# Substitutions in a nanobody designed against CbpM

The target is the chaperone modulator CbpM from Marinicella sediminis.

Target sequence: MPAMIKFTYSLTQLYQTTHLSSGFIEKCVEYGILDPLVSQSGDWLFEVDQLIRLKKAARLRDDLDLNWNGLALAIDLIDEVEQLRNENRIIKSRLKRFL

Starting nanobody, numbered sequentially along the chain: QVQLQESGGGLVQAGGSLTLSCAVSGLTDSINAYGWFRQAPGKEREFVAAILVLTGRTYYTDSVKGRFTISRDNAKNTVFLQMNSLKPEDTAVYYCAARRGFSLPGGFPAEKMDYWGQGTQVTVSS

Computed backbone of the complex, before any changes:
């Protein structure tokens, strides 16, 4: 099978796409809200899931005025809930095959 | 002022291991990341590994993933690079580097690192 090619965004491309400041983005990395890849030259590379997480983080901060640690926790919990709900749906679908 | 001093370099046979240490001194409260870089003769200095101070998250260049481990002892202000399964291609001068917070470098490019050590030679013989 051919290798999957993943698109990445530079820090500049994230700014151009979201209009969120590089300061906000770097703080998101610092607090673990974002977890980018690093290029061979040492630059941040952000996959699509990181762009989605960034947009969620920005909206939650605007809506709830969370501090950085609160924002990091909220994003992690939201993503975990979404993951658990998806896994539950898949498991229920598999169990239906045996009934 | 932040000062970085590397140690632990030397000659090792391929497949061997070395641990590099970087002693950090001075006013470190503004430092948000530490890294290791290397420069082979005739090549540009390249990123090897980094560690974020706040979260402890680590990053590695692809050629060292699974073989090298960066770590930090907060109590001793020391950064380590454990190098396993060494290859002749790993032969280089290894540099410890530190990055100040608030400056927004977009990762760990060498030109954005604020403080550098003097370097320690690692030579891997075949």
């Amino acid at each position: 099978m051919p290798a999957m090619i993943k698109f990445t965004y530079s820090l500049t491309q994230l700014y151009q796409t979201t209009h969120l400041s590089s300061g906000f983005i770097e703080k998101c990395v610092e607090y673990g809200i974002l977890d980018p890849l690093v290029s061979q030259s040492g630059d941040w590379l952000f996959e699509v899931d990181q762009l989605i997480r960034l947009k969620k983080a920005a909206r939650l901060r605007d809506d709830l005025d969370l501090n950085w640690n609160g924002l990091a926790l909220a994003i992690d919990l939201i993503d975990e809930v979404e993951q658990l709900r998806n896994e539950n749906r898949i498991i229920k679908s598999r169990l239906k095959r045996f009934l | 002022q932040v000062q970085l001093q590397e140690s632990g370099g030397g000659l090792v046979q391929a497949g061997g291991s070395l641990t590099l240490s970087c002693a950090v001194s001075g006013l470190t409260d503004s430092i948000n990341a530490y890294g290791w870089f290397r420069q082979a003769p005739g090549k540009e200095r390249e990123f090897v590994a980094a560690i974020l101070v706040l979260t402890g998250r680590t990053y590695y260049t692809d050629s060292v993933k699974g073989r090298f481990t960066i770590s930090r002892d907060n109590a001793k202000n020391t950064v380590f690079l454990q190098m396993n399964s060494l290859k002749p291609e790993d032969t280089a001068v290894y540099y410890c580097a530190a990055r100040r917070g608030f400056s927004l470098p977009g990762g760990f490019p060498a030109e954005k690192m604020d403080y550098w050590g003097q370097g320690t030679q690692v030579t891997v013989s075949s």

All structures and effects on binding described here are computed predictions, not measurements.

## CDR2 and CDR3 around the target's Val38 and Trp44

The first trial changes the nanobody's tyrosine 59 to arginine and leucine 104 to isoleucine. Tyr59, in CDR2, hydrogen-bonds to the target's Asp35 and rests against its Val38 and Trp44, while Leu104, in CDR3, only grazes the target's Glu26. The pair is predicted to weaken binding greatly, and no reliable pose emerges. Replacing an aromatic ring with a charge beside nonpolar residues is a plausible cause, but this trial cannot separate the two substitutions.

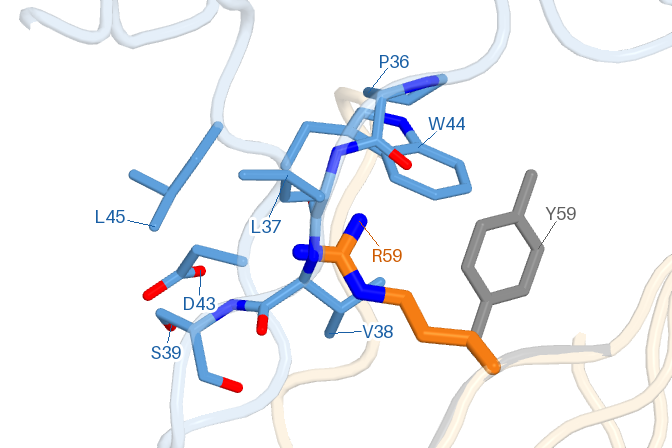
Tyrosine 59 to arginine, overlaid on the parent's pose near the target's Val38 and Trp44, with the old side chain gray, the new one orange and target residues blue. Here and below, any dashes link polar atoms that lie close in one sampled model; some don't hold up in repeat predictions, and the text doesn't count them.

The next trial changes glycine 106 to leucine in CDR3, where the glycine's backbone hydrogen-bonds to that of the target's Trp44. The modelled interaction gets weaker, and the nanobody's placement becomes uncertain. Leucine can make the same backbone bond in principle, so the difficulty may be its bulk or its narrower range of backbone angles.

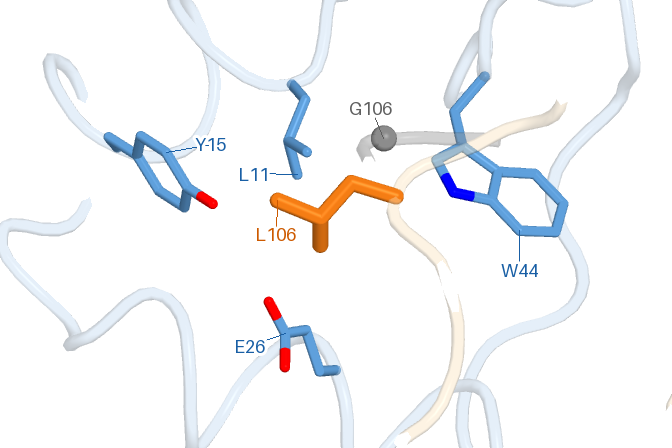
Glycine 106 to leucine, with the target's Leu11, Tyr15, Glu26 and Trp44.

Further along CDR3, glycine 107 to aspartate is paired with phenylalanine 108 to aspartate. Gly107 brushes the target's Gly42, Asp43 and Trp44. Phe108 lies against the target's Val38 and Trp44 and shares a backbone hydrogen bond with its Gly42. This variant is predicted to bind far more weakly and has no dependable pose. Together the substitutions remove a ring from a hydrophobic patch and bring negative charge near the target's Asp43, and either could be costly.

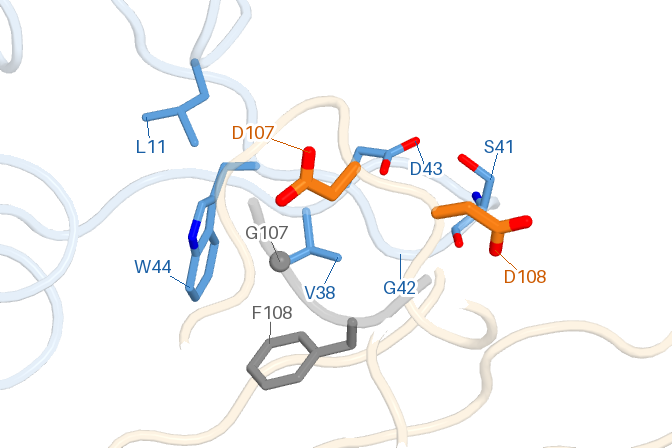
Glycine 107 and phenylalanine 108 to aspartate, overlaid on the parent's pose near the target's Val38, Asp43 and Trp44.

Another trial combines tyrosine 59 to aspartate with glycine 107 to alanine. The tyrosine bridges the target's Asp35, Val38 and Trp44, whereas the glycine makes only light contact. Predicted binding weakens sharply, leaving the docking unresolved. An aspartate at 59 would cover little nonpolar surface and could repel the target's Asp35, though the alanine may contribute too.

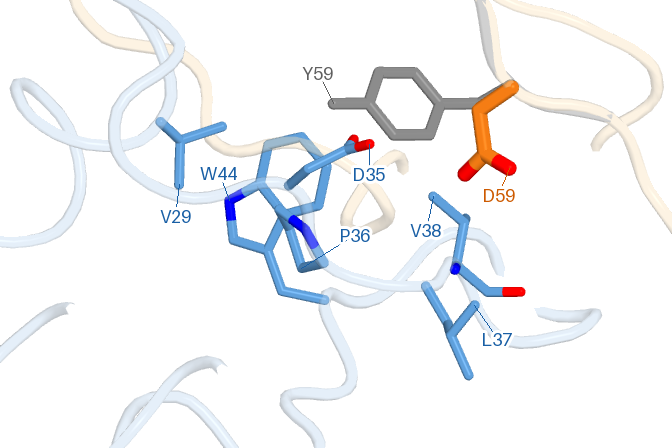
Tyrosine 59 to aspartate, overlaid on the parent's pose near the target's Asp35, Val38 and Trp44.

Arginine 57 to asparagine comes next, together with phenylalanine 108 to serine. Arg57, in CDR2, forms a salt bridge with the target's Asp35, and Phe108 covers its Val38 and Trp44. The modelled interaction gets much weaker, with no trustworthy arrangement of the chains. Small neutral polar residues probably replace neither the charge pairing nor the aromatic packing, but their shares of the loss are unknown.

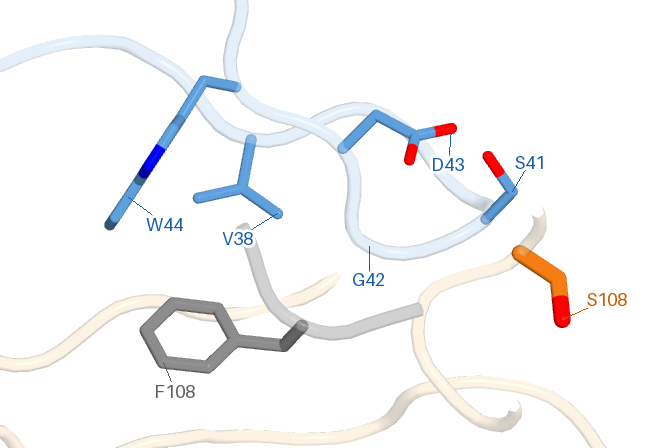
Phenylalanine 108 to serine, overlaid on the parent's pose near the target's Val38, Gly42 and Trp44.

The following trial returns to the backbone contact with the target's Trp44, changing glycine 106 to glutamate. It is predicted to weaken binding, and the pose is uncertain. Since nonpolar leucine and charged glutamate both fare poorly, this position seems to need glycine's small size or flexibility.

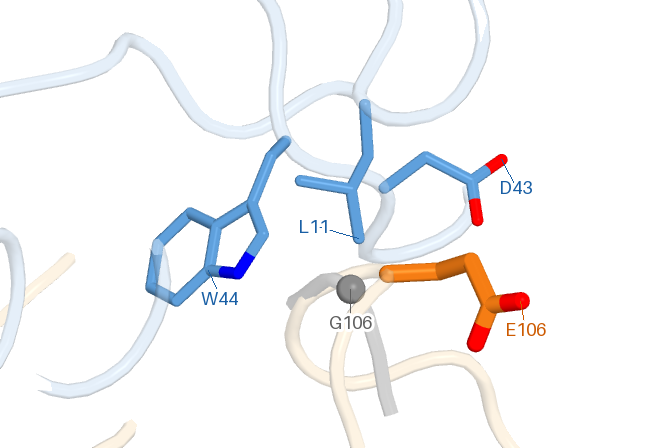
Glycine 106 to glutamate, with the target's Leu11, Asp43 and Trp44.

Tyrosine 59 to arginine is now tried alone, at the position that meets the target's Asp35, Val38 and Trp44. The variant is predicted to bind much more weakly, without a credible pose. This substitution is therefore enough to produce a loss like that of the first trial. Although arginine could pair with the target's Asp35, the site appears to favor tyrosine's combination of a flat ring and a hydroxyl.

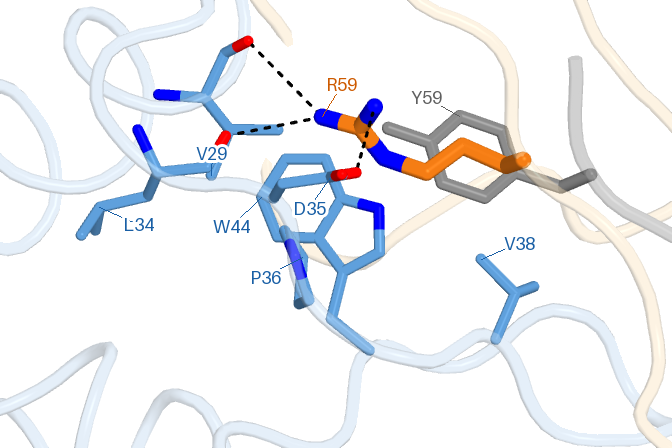
Tyrosine 59 to arginine, with the target's Asp35, Pro36, Val38 and Trp44.

## CDR3 near the target's Glu26

Leucine 104 to glycine removes a side chain that only skims the target's Glu26. The substitution is predicted to strengthen binding, and the variant becomes the parent sequence. Gly104 itself lightly touches the target's Leu11 and Glu26. Elsewhere, the nanobody's Phe102 settles against that glutamate and its Arg57 gains a hydrogen bond to the backbone of the target's Leu34, while Gly106 loses its backbone bond to the target's Trp44. Shedding an underused hydrophobic side chain probably lets the loop adjust, and the lost bond is evidently dispensable.

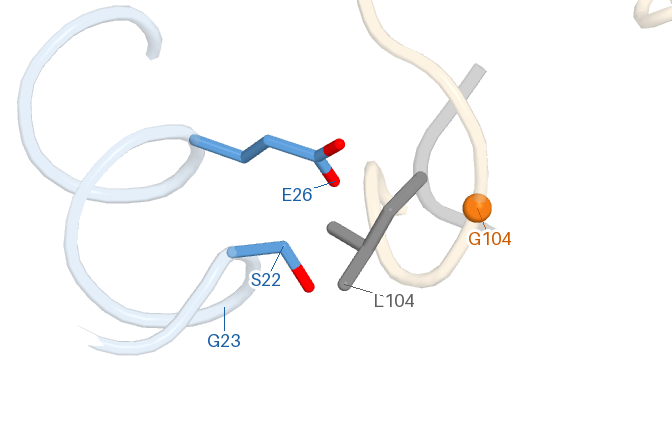
Leucine 104 to glycine, with the target's Ser22, Gly23 and Glu26.

On this new parent, methionine 113 to tyrosine alters a CDR3 residue with no persistent target contact. The modelled interaction gets weaker. Tyr113 also makes no lasting contact, so the interface does not explain the result; an effect on the loop's shape is one possibility.

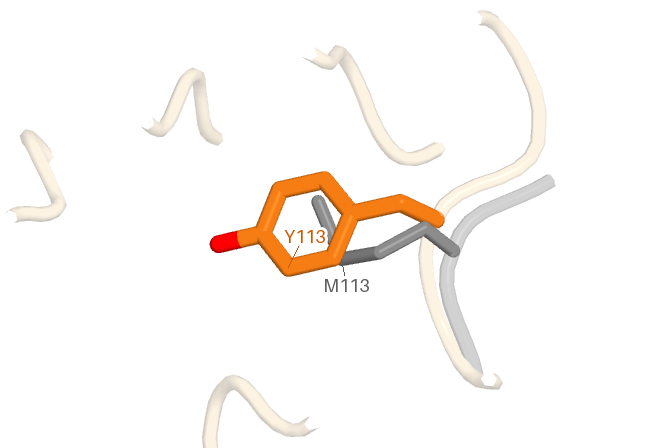
Methionine 113 to tyrosine, with no target residue close enough to draw.

## CDR2 at the target's Asp35

Arginine 57 to tyrosine is the next substitution. In the current parent, the arginine lies against the target's Gly32 and Asp35, forms a salt bridge with the aspartate, and hydrogen-bonds to the backbone of the target's Gly32 and Leu34. The change is predicted to weaken binding greatly. Tyr57 still leans on the same glycine and aspartate, but the salt bridge and hydrogen bonds disappear. Filling the space seems insufficient here: arginine's positive, hydrogen-donating tip suits a loop that presents a carboxylate and backbone carbonyls.

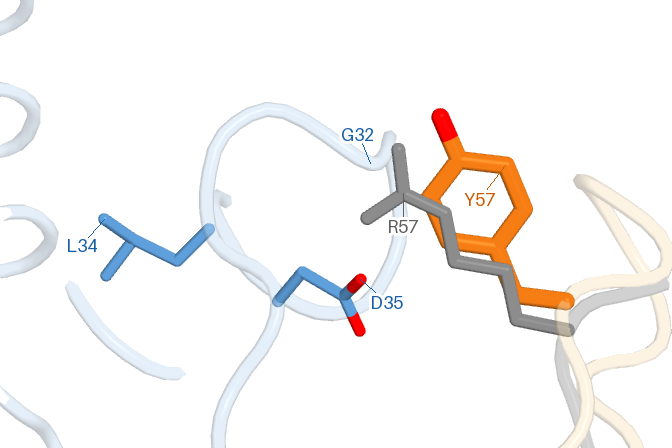
Arginine 57 to tyrosine, with the target's Gly32, Leu34 and Asp35.

## The CDR3 loop and neighbouring CDR2

Serine 103 to glycine and proline 109 to glycine are tried together. Ser103 grazes the target's Glu26, and Pro109 brushes its Ser41, Gly42 and Asp43. The variant is predicted to bind more tightly, and both substitutions join Gly104 in the parent sequence.

Gly103 has no lasting contact, and Gly109 only skims the target's Ser41 and Gly42. The nanobody's framework residue Phe47 now rests against the target's Ser41, although its Glu111 comes near the target's like-charged Asp43. A more pliable CDR3 may let the framework sit closer, but neither glycine can be credited individually.

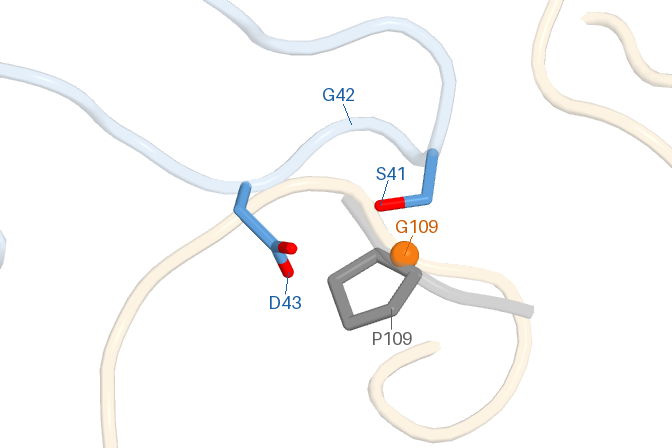
Proline 109 to glycine, with the target's Ser41, Gly42 and Asp43.

In CDR2, leucine 52 to phenylalanine enlarges a side chain that contacts the target's Val29. Predicted binding is about the same, so the parent keeps leucine. Phe52 additionally reaches the target's Glu30 and Trp44. The nanobody's Glu46 and Phe47 gain hydrogen bonds to the target's Gln40, and its Thr55 gains one to the backbone of the target's Glu30. However, the nanobody's Asn32 and Phe47 lose packing contacts, and its Arg57 loses the bond to the target's Gly32. The gains and losses may cancel.

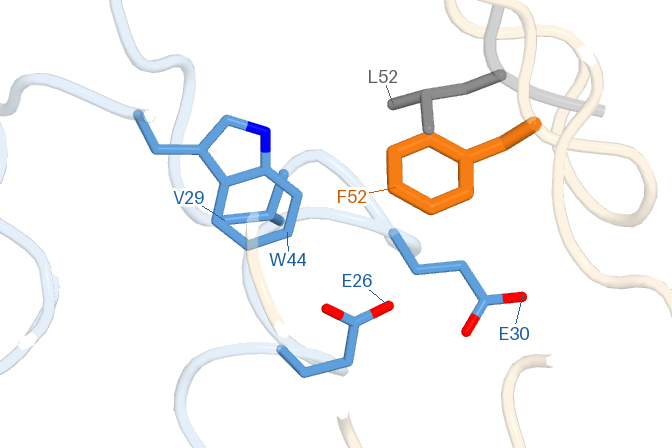
Leucine 52 to phenylalanine, with the target's Val29, Glu30 and Trp44.

Glycine 103 to alanine adds a methyl group at a position with no regular target contact. The modelled interaction is essentially unchanged, and the parent stays. Ala103 also stays clear of the target, while the nanobody's Asn32 loses contact with the target's Glu30. Glycine does not seem strictly necessary at 103.

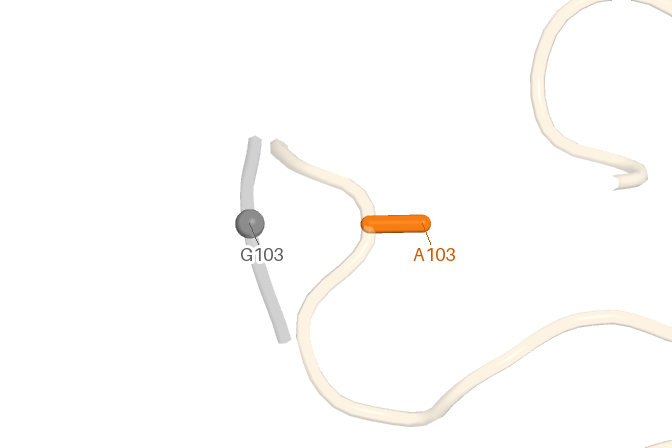
Glycine 103 to alanine, with no target residue near enough to show.

Proline 105 to serine is then combined with methionine 113 to tyrosine. Pro105 lightly touches the target's Leu11 and Glu26, while Met113 has no stable contact. The pair is predicted to leave binding much as it is and is not kept.

The backbone of Ser105 hydrogen-bonds to the target's Glu26, and Tyr113 remains out of contact. The nanobody's Phe102 meets the target's Glu30 and Trp44, and its Gly104 backbone bonds to the target's Ser22. Its Glu111 also moves away from the target's Asp43. In exchange, the salt bridge from the nanobody's Arg99 to the target's Glu26 disappears, as does the packing of Phe108 against the target's Gly42. The loop appears to trade contacts evenly. Why Tyr113 is tolerated here is unclear, since both the parent and position 105 differ from its earlier trial.

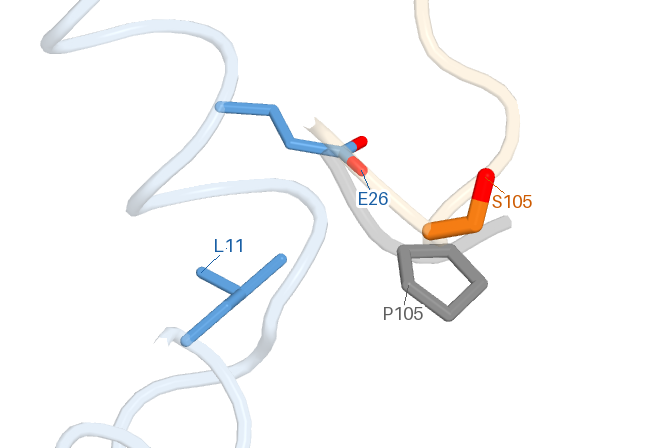
Proline 105 to serine, with the target's Leu11 and Glu26.

Another pairing joins proline 105 to serine with aspartate 114 to asparagine. The proline skims the target's Leu11 and Glu26, and the aspartate has no persistent contact. The variant is predicted to bind about as tightly as the parent, which is retained. Ser105 again makes a backbone hydrogen bond to the target's Glu26, while Asn114 stays out of contact. Serine has the backbone NH that proline lacks, but an exposed hydrogen bond competes with water and may add little.

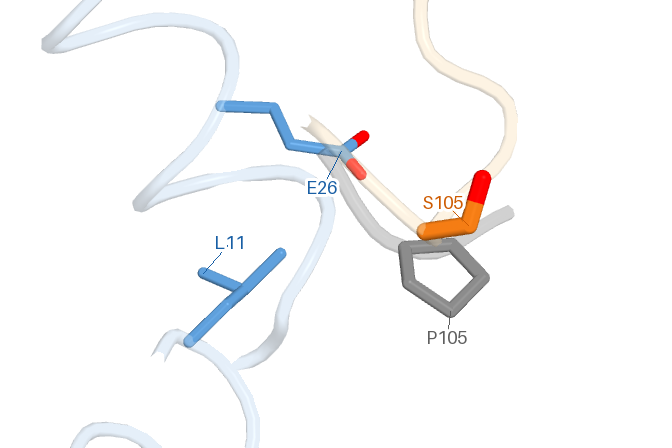
Proline 105 to serine, beside the target's Leu11 and Glu26.

## The target's surface from Gly32 to Trp44

Phenylalanine 108 to threonine replaces the ring that now lies across the target's Val38, Gly42 and Trp44, at a position whose backbone also bonds to that glycine. The modelled interaction gets far weaker, and no convincing pose is found. This isolates position 108 and agrees with the earlier aspartate and serine variants: a short polar side chain probably cannot cover this hydrophobic patch.

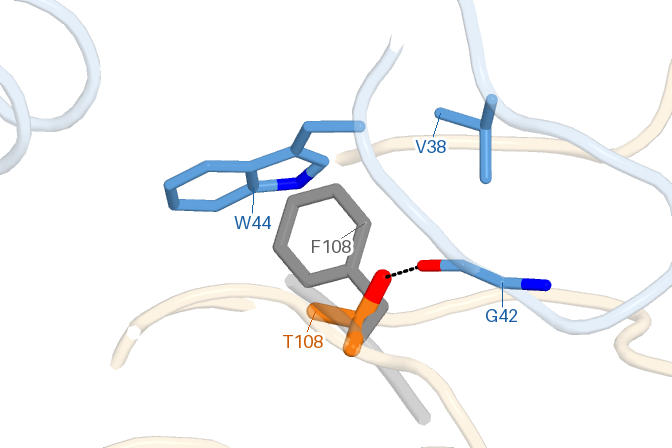
Phenylalanine 108 to threonine, with the target's Val38, Gly42 and Trp44.

Tyrosine 59 to arginine is tried on the current parent, where the tyrosine hydrogen-bonds to the target's Asp35 and sits against its Pro36 and Val38. It is predicted to weaken binding severely, and the nanobody's position is again unresolved. The apparent need for a ring here persists despite the changes in CDR3.

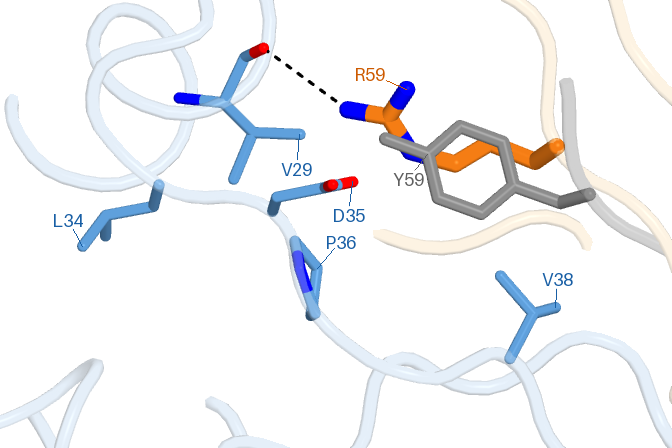
Tyrosine 59 to arginine, with the target's Asp35, Pro36 and Val38.

Aspartate 29 to serine, in CDR1, is paired with arginine 57 to asparagine. Asp29 has no lasting target contact, whereas Arg57 engages the target's Gly32, Leu34 and Asp35. The variant is predicted to bind more weakly. Ser29 remains out of contact, and Asn57 only grazes the target's Gly32. The nanobody's Gly104 gains a backbone hydrogen bond to the target's Glu26, while its Phe47 loses contact with the target's Ser41. Losing arginine's charge and hydrogen bonds is the likeliest cause, as with tyrosine at 57, though the serine's effect is not isolated.

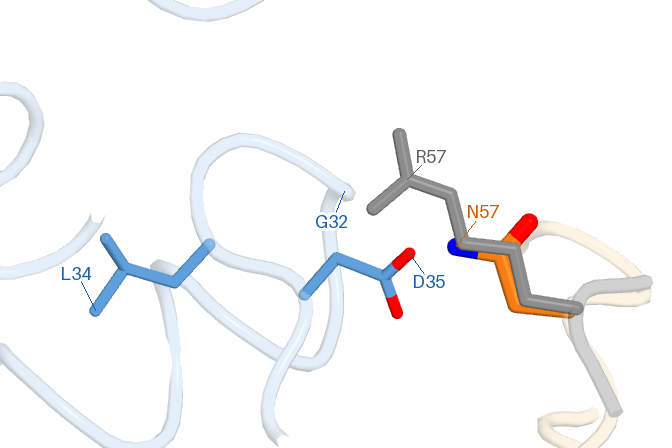
Arginine 57 to asparagine, with the target's Gly32, Leu34 and Asp35.

## The whole interface

The best design carries serine 103, leucine 104 and proline 109 each changed to glycine. It is predicted to bind much more tightly than the starting nanobody, with moderate confidence in the modelled interface.

Final sequence: QVQLQESGGGLVQAGGSLTLSCAVSGLTDSINAYGWFRQAPGKEREFVAAILVLTGRTYYTDSVKGRFTISRDNAKNTVFLQMNSLKPEDTAVYYCAARRGFGGPGGFGAEKMDYWGQGTQVTVSS

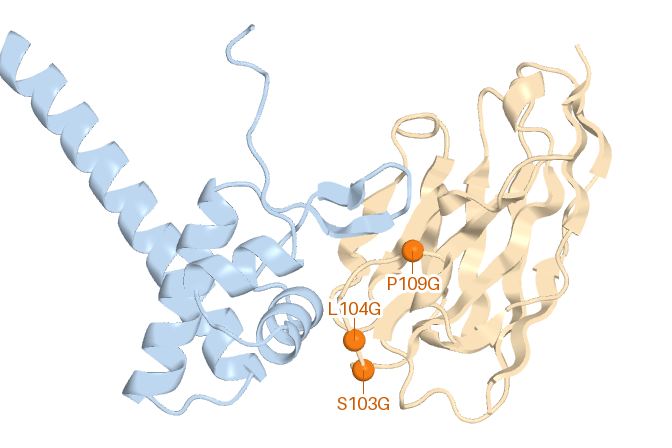
The final complex, with the target pale blue, the nanobody pale orange and the substituted positions shown as orange spheres.

The predictions favor a binder with aromatic residues over the target's nonpolar patch: Phe108 against Val38 and Trp44, and Tyr59 against Pro36 and Val38, with its hydroxyl bonded to Asp35. They also favor arginine at 57, pairing with the target's Asp35 and the neighbouring backbone. Position 52 accepts leucine or phenylalanine against the target's Val29. The nanobody's Phe47, Leu54, Thr55 and Arg99 add contacts but are not substituted in any trial.

Within CDR3, the predictions favor glycine at 104 and 106, and the glycine pair at 103 and 109, although alanine serves about equally at 103. They argue against short polar residues at 108, charged residues at 59, bulky side chains at 106 and neutral replacements for Arg57. Extra contacts at the edge of the interface do not by themselves strengthen predicted binding.